# Side-chain replacements in a minibinder against BadR

The starting design is a 70-residue minibinder with three helices, and it has no reliably defined position on its target, the bacterial transcriptional activator BadR. All structures and binding outcomes here are computational predictions, with no experiment behind them.

Target sequence: MKIPENKQYVLFGGAFVLANKLQLVADKKTHGLSTKQWFLLRNLSDLPADPPPTITTLAKETDTTRQNVSKMLEVLQRQGYVALQHNEEDHRSQSVVLTESGAQILRQVAQEAVPFFTELFSGISEEERVVSANVVIKLIDNLCKMQEEME

Starting binder sequence: LSEEERKRRGGSSAEIVALMDQFFAVADKIAKGDTSEETKAELKRLKDELKARGNKAFNQFITFVLMPIQ

Backbone model:
Amino acid sequence: MKIPENKQYVLFGGAFVLANKLQLVADKKTHGLSTKQWFLLRNLSDLPADPPPTITTLAKETDTTRQNVSKMLEVLQRQGYVALQHNEEDHRSQSVVLTESGAQILRQVAQEAVPFFTELFSGISEEERVVSANVVIKLIDNLCKMQEEME
Amino acid sequence: LSEEERKRRGGSSAEIVALMDQFFAVADKIAKGDTSEETKAELKRLKDELKARGNKAFNQFITFVLMPIQ
């Protein structure tokens, strides 16, 4: 199969393939914590813990729906990484607490990230990393502008 | 706010790249072992400034930059 002469199609299609492969490979390296679960836990850990954030606040911070956050929190609670604080009078005002076990798995992921990224970026020069990072930032910025214009 | 003011506050590509470059530089200091409260406060300020511009995609992007930092 020939690579198209116009590199925009390679970048467009490549972004989807890259994202899927990153998730699949990273998920196997994290020993049961998916990349999406890590992202939610990391955003939780970065929020002020006093008072603990609500599910609604966490959904806003992670740019996803309250429903998606609630589903992920059910899994994370079963794994012992979060605890939900319940208001007996209003079930919709649940707050989310990162447990010590949740903090510990985030530390483990941070330790494993270094060798993972060293292997992932093998054979890619510093100049290539700088140029590609700027391209990604600019493409995201263009998409954000296009999205705003649709409103 | 006027339509022009909202567009300016959403940031130009040059402004967003400059803010991201500042964020990368501070995150790199922390990754290399800088534990000073000044550097931690600067990271928080830059993170909050990027979040305040309302660009959710960059909030996700900067979260992944912090992956090796705990």

Each step makes one or two replacements in the running best, which is initially this design.

## Step 1: Met67→Ile

Once Met67→Ile is made in helix 3, the binder is predicted to bind about as before. Ile67 rests against target Trp38 and Phe117, reasonable company for an aliphatic side chain, but the uncertain starting pose offers no methionine contacts for comparison. Met67 stays.

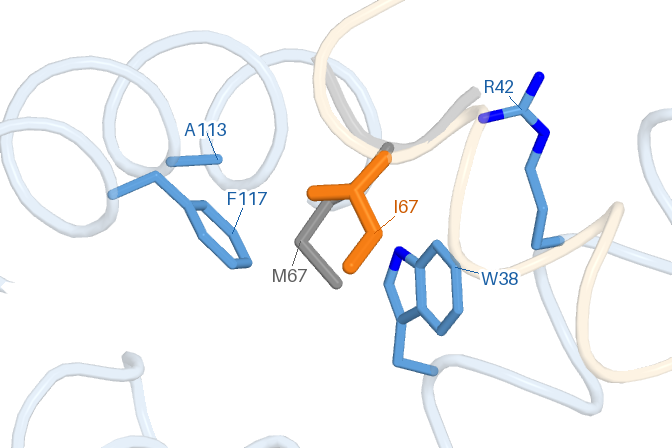
Met67→Ile beside target Trp38, Arg42, Ala113 and Phe117, with the old side chain gray, the new one orange and target residues blue. Throughout, dashed lines are the polar contacts of just the one model drawn; the text counts only contacts that most of the models share.

## Step 2: Thr63→Trp

The Thr63→Trp variant, also in helix 3, is modelled to bind about as well as the start. The indole offers much more surface than threonine, yet the binder's placement remains unresolved, and Thr63 is retained.

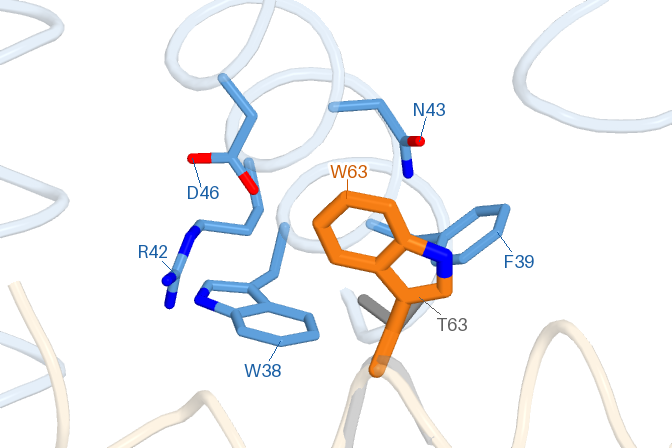
Thr63→Trp with target Trp38, Phe39, Arg42, Asn43 and Asp46.

## Step 3: Phe61→Ser

Should the binder carry Phe61→Ser in helix 3, its predicted affinity holds roughly steady. The serine only grazes target Ile140. Losing a whole ring at no evident cost suggests that Phe61 contributes little here, but the running best is unchanged.

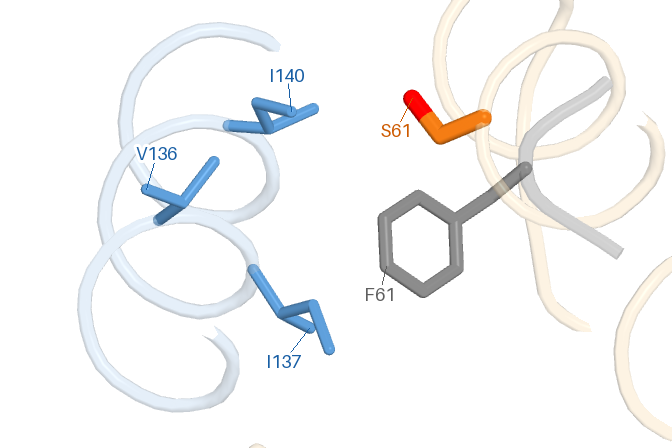
Phe61→Ser with target Val136, Ile137 and Ile140.

## Step 4: Leu66→Arg

With Leu66→Arg in place, computed binding is much as before. This helix 3 side chain goes from hydrophobic to positively charged, and neither version gives a dependable pose. Leu66 stays.

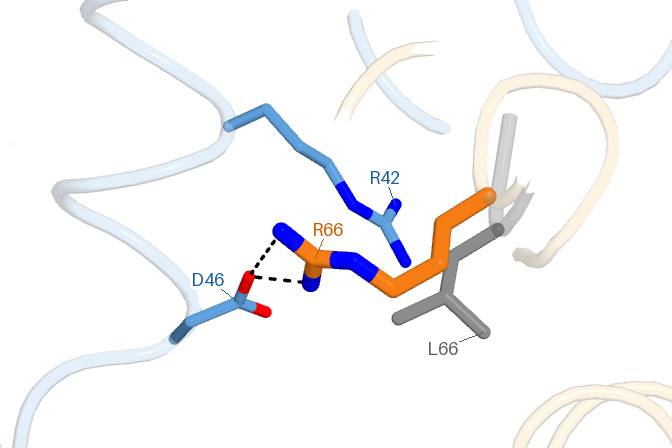
Leu66→Arg near target Arg42 and Asp46.

## Step 5: Ala25→Lys and Lys32→Asp

The variant combining Ala25→Lys and Lys32→Asp is predicted to bind about as well as the start. Both alter the charge on helix 1, but neither new residue keeps a consistent contact with the target, which may explain the indifference. The pair is set aside.

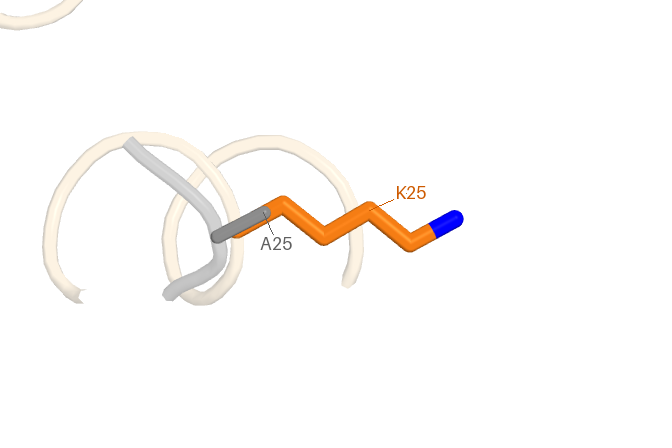
Ala25→Lys, with no target residue close enough to draw.

## Step 6: Pro68→Val

If the binder takes Pro68→Val, its expected affinity falls. Both poses are uncertain, so contacts cannot explain the loss. Proline restricts the backbone and might help shape the loop after helix 3; it is kept.

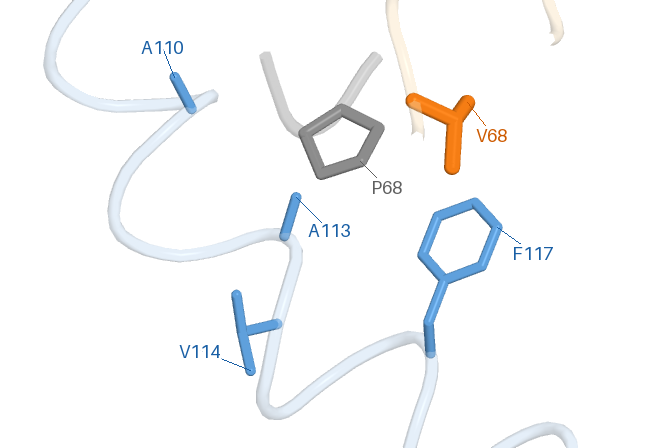
Pro68→Val with target Ala110, Ala113, Val114 and Phe117.

## Step 7: Ile69→Lys

Once Ile69→Lys is introduced, the binder is predicted to bind more loosely. A branched hydrophobic residue in the same loop gives way to a flexible cation, again without a trustworthy pose to show why that matters. The start remains the running best.

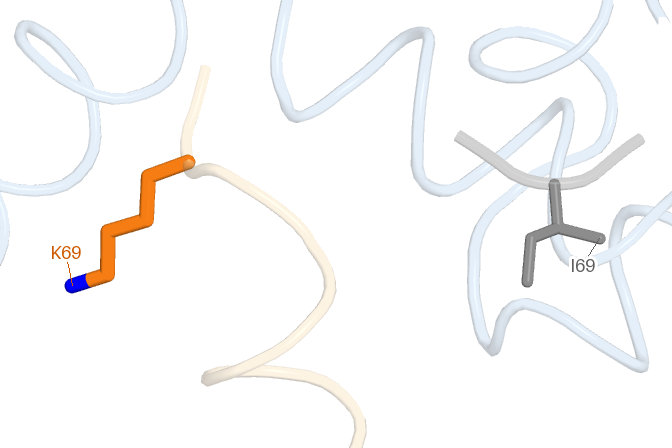
Ile69→Lys, with the old binder laid onto the new pose and no target residue near enough to draw.

## Step 8: Phe61→Leu and Phe64→Trp

The variant with Phe61→Leu and Phe64→Trp is predicted to bind better. Helix 3, previously unplaced, now has definite contacts: Trp64 lies against target Thr35, Trp38 and Phe39, while Leu61 brushes target Ile137 and Ile140.

A broad indole should suit that aromatic patch, and leucine may fit more easily than a rigid ring. Because the replacements arrive together, neither can be credited alone. Both enter the running best.

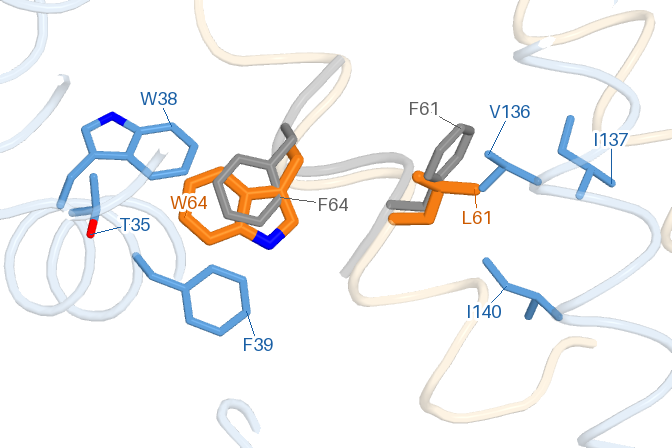
Phe64→Trp and Phe61→Leu with target Thr35, Trp38, Phe39, Val136, Ile137 and Ile140.

## Step 9: Ile69→Val

Should the binder carry Ile69→Val, its computed affinity stays about level. Either residue hydrogen-bonds to target Arg42 through its backbone, an interaction that need not suffer from a shorter side chain. Elsewhere, binder Val17 gains contact with target Ile137, and binder Gln70 with target Ala110, without a net benefit. Ile69 stays.

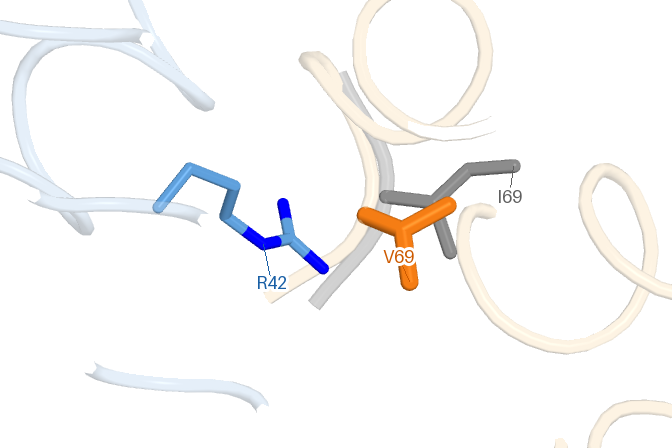
Ile69→Val beside target Arg42.

## Step 10: Asn55→Tyr

With Asn55→Tyr in the loop before helix 3, the binder is expected to bind much as before. Asn55 sits against target Cys144; tyrosine keeps that contact and adds packing and a hydrogen bond with target Glu148. Perhaps the new bond merely replaces bonds to water. The tyrosine is not carried forward.

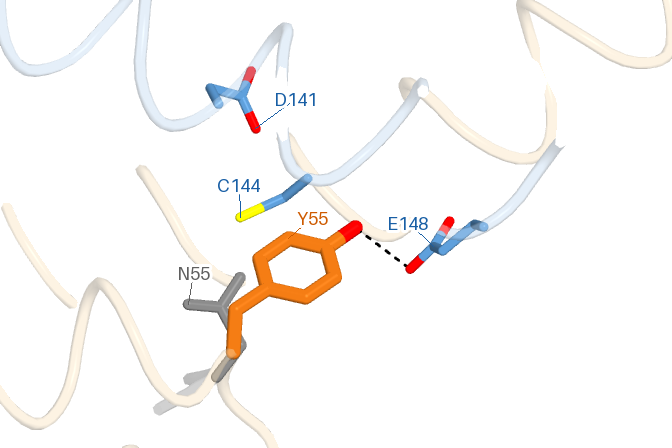
Asn55→Tyr with target Asp141, Cys144 and Glu148.

## Step 11: Phe24→Val

The Phe24→Val variant, in helix 1, is modelled to bind better and becomes the running best. Phe24 leans on target Ile137, whereas Val24 has no lasting target contact.

The gains appear elsewhere: binder Val17 now meets target Ile137 and Lys138, and binder Thr63 hydrogen-bonds to target Asn43. My reading is that the bulky ring keeps the helices from seating fully, even though its own contact looks favorable.

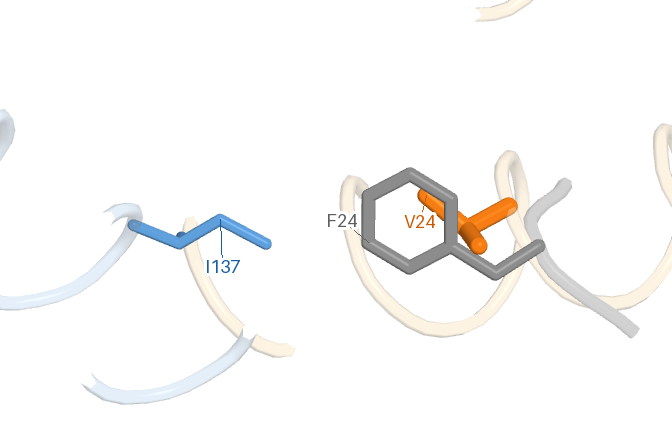
Phe24→Val near target Ile137.

## Step 12: Lys51→Gly

If helix 2 carries Lys51→Gly, predicted affinity falls sharply. Lys51 forms a salt bridge with target Glu61, and glycine offers nothing in its place. The binder also loses the packing of Phe58 against target Ile137, the Thr63 hydrogen bond to target Asn43, and the Leu66 backbone bond to target Arg42.

Such scattered losses suggest that the bridge helps position the whole binder, although glycine may also destabilize the helix. Lys51 is kept.

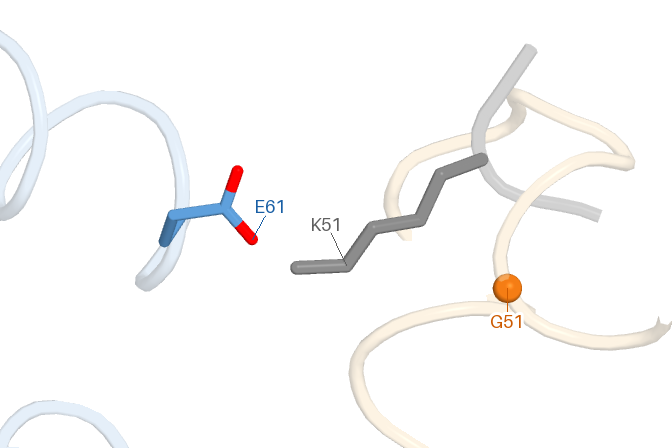
Lys51→Gly opposite target Glu61.

## Step 13: Leu66→Phe

Once Leu66→Phe is made, the modelled binding is looser. Leu66, near the end of helix 3, hydrogen-bonds through its backbone to target Arg42; Phe66 lies against that arginine but lacks the bond. Accommodating the ring may disturb the backbone geometry, and the packing apparently does not compensate. Leucine remains.

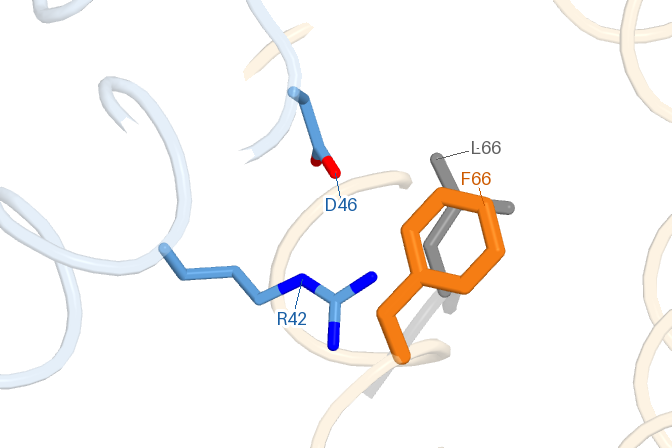
Leu66→Phe with target Arg42 and Asp46.

## Step 14: Ser13→Thr and Ala57→Leu

The variant with Ser13→Thr and Ala57→Leu is predicted to bind far worse. In the running best, Ser13 on helix 1 skims target Asp141 and Lys145, and Ala57 on helix 3 just reaches target Ile140 and Cys144. Afterwards, Thr13 presses against target Lys138 and hydrogen-bonds to Asp141, while Leu57 engages Ile140 more fully.

The pose shifts, and binder Arg9 gains a salt bridge with target Glu148. These added contacts do not explain the loss. Extra bulk may push the binder out of a better arrangement, but the two effects cannot be separated, and both replacements are dropped.

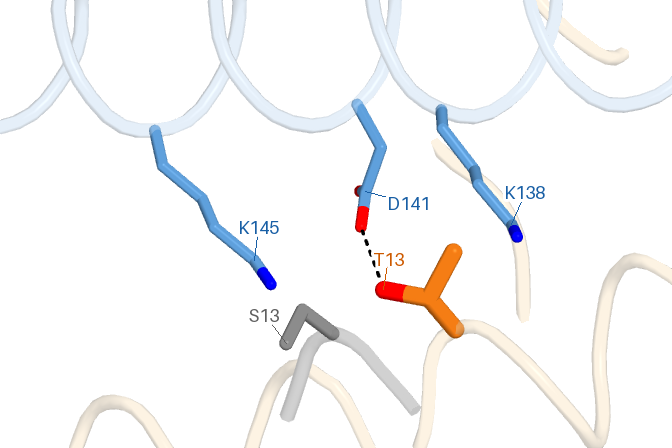
Ser13→Thr with target Lys138, Asp141 and Lys145.

## Step 15: Asp21→Gln

Should the binder carry Asp21→Gln in helix 1, its predicted affinity rises. Asp21 makes only glancing contact with target Asn134 and Ile137, whereas Gln21 hydrogen-bonds to Asn134. The longer, neutral amide probably reaches this partner more easily and costs less to desolvate. Binder Val17 loses its contact with target Lys138, but Gln21 joins the running best.

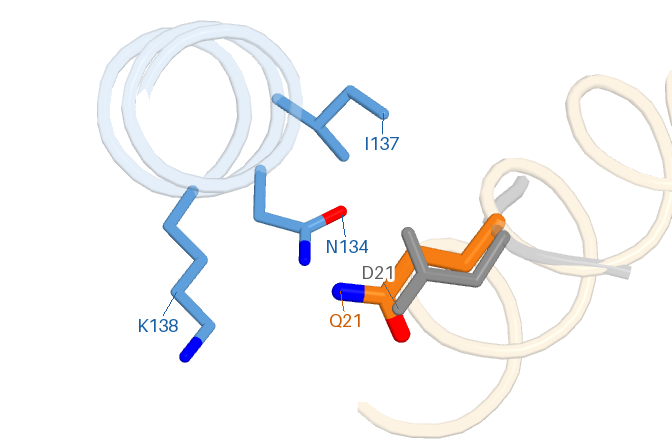
Asp21→Gln with target Asn134, Ile137 and Lys138.

## Step 16: Phe58→Asn

With Phe58→Asn in helix 3, the binder is computed to bind more loosely. The phenyl ring covers target Ile137, Ile140 and Asp141, while asparagine scarcely reaches Ile140. Lost hydrophobic burial is the likely cause. New packing of binder Gln21, Asn55 and Gln70 against target Asn134, Cys144 and Arg107, respectively, does not make up for it, so Phe58 stays.

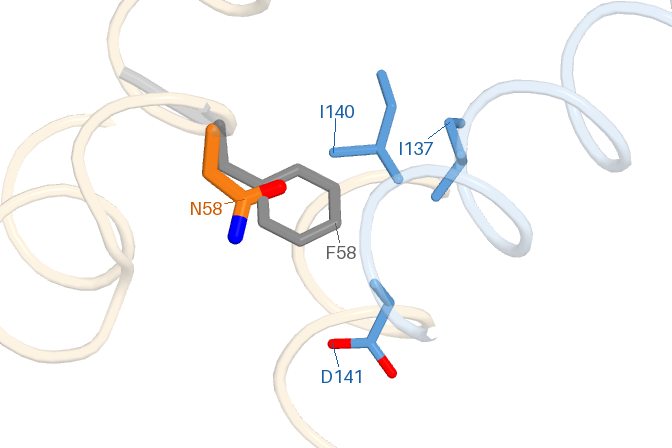
Phe58→Asn with target Ile137, Ile140 and Asp141.

## The overall best design

The best design comes from step 15 and carries Asp21→Gln, Phe24→Val, Phe61→Leu and Phe64→Trp. It is predicted to bind far better than the start, with a confidently modelled interface.

Final binder sequence: LSEEERKRRGGSSAEIVALMQQFVAVADKIAKGDTSEETKAELKRLKDELKARGNKAFNQLITWVLMPIQ

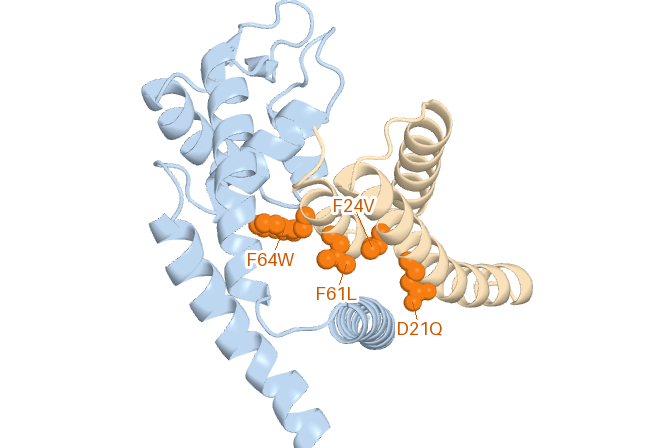
The whole final complex, with the target pale blue, the binder pale orange and side chains that differ from the start as orange spheres.

## What BadR wants from a binder

The predictions favor hydrophobic cover over two helical patches. At target Trp38 and Phe39, they favor a large aromatic at binder position 64, with tryptophan tested only alongside Leu61. Binder Gln60, Thr63 and Met67 share this patch, the methionine also reaching target Phe117. At target Ile137 and Ile140, they favor the ring of binder Phe58, with nonpolar Val17 and Met20 adding cover over Ile137.

Around these patches, the models favor a positive side chain at binder position 51 facing target Glu61, and a long neutral amide at 21 facing target Asn134. Binder Lys56 also pairs with target Asp63, and binder Thr63 bonds to target Asn43. Target Arg42 engages the backbone of binder residues 66, 67 and 69, so the shape of that segment seems worth preserving. Binder Asp28 lies near the like-charged target Glu126, a possible liability that remains untested.

The predictions argue against phenylalanine at binder positions 24 or 66, glycine at 51, asparagine at 58, and enlarging 13 and 57 together. Valine at 68 and lysine at 69 are also disfavored, though tested only in the poorly placed starting design. Since added contacts can accompany a worse prediction, each replacement is best judged by how the whole binder sits.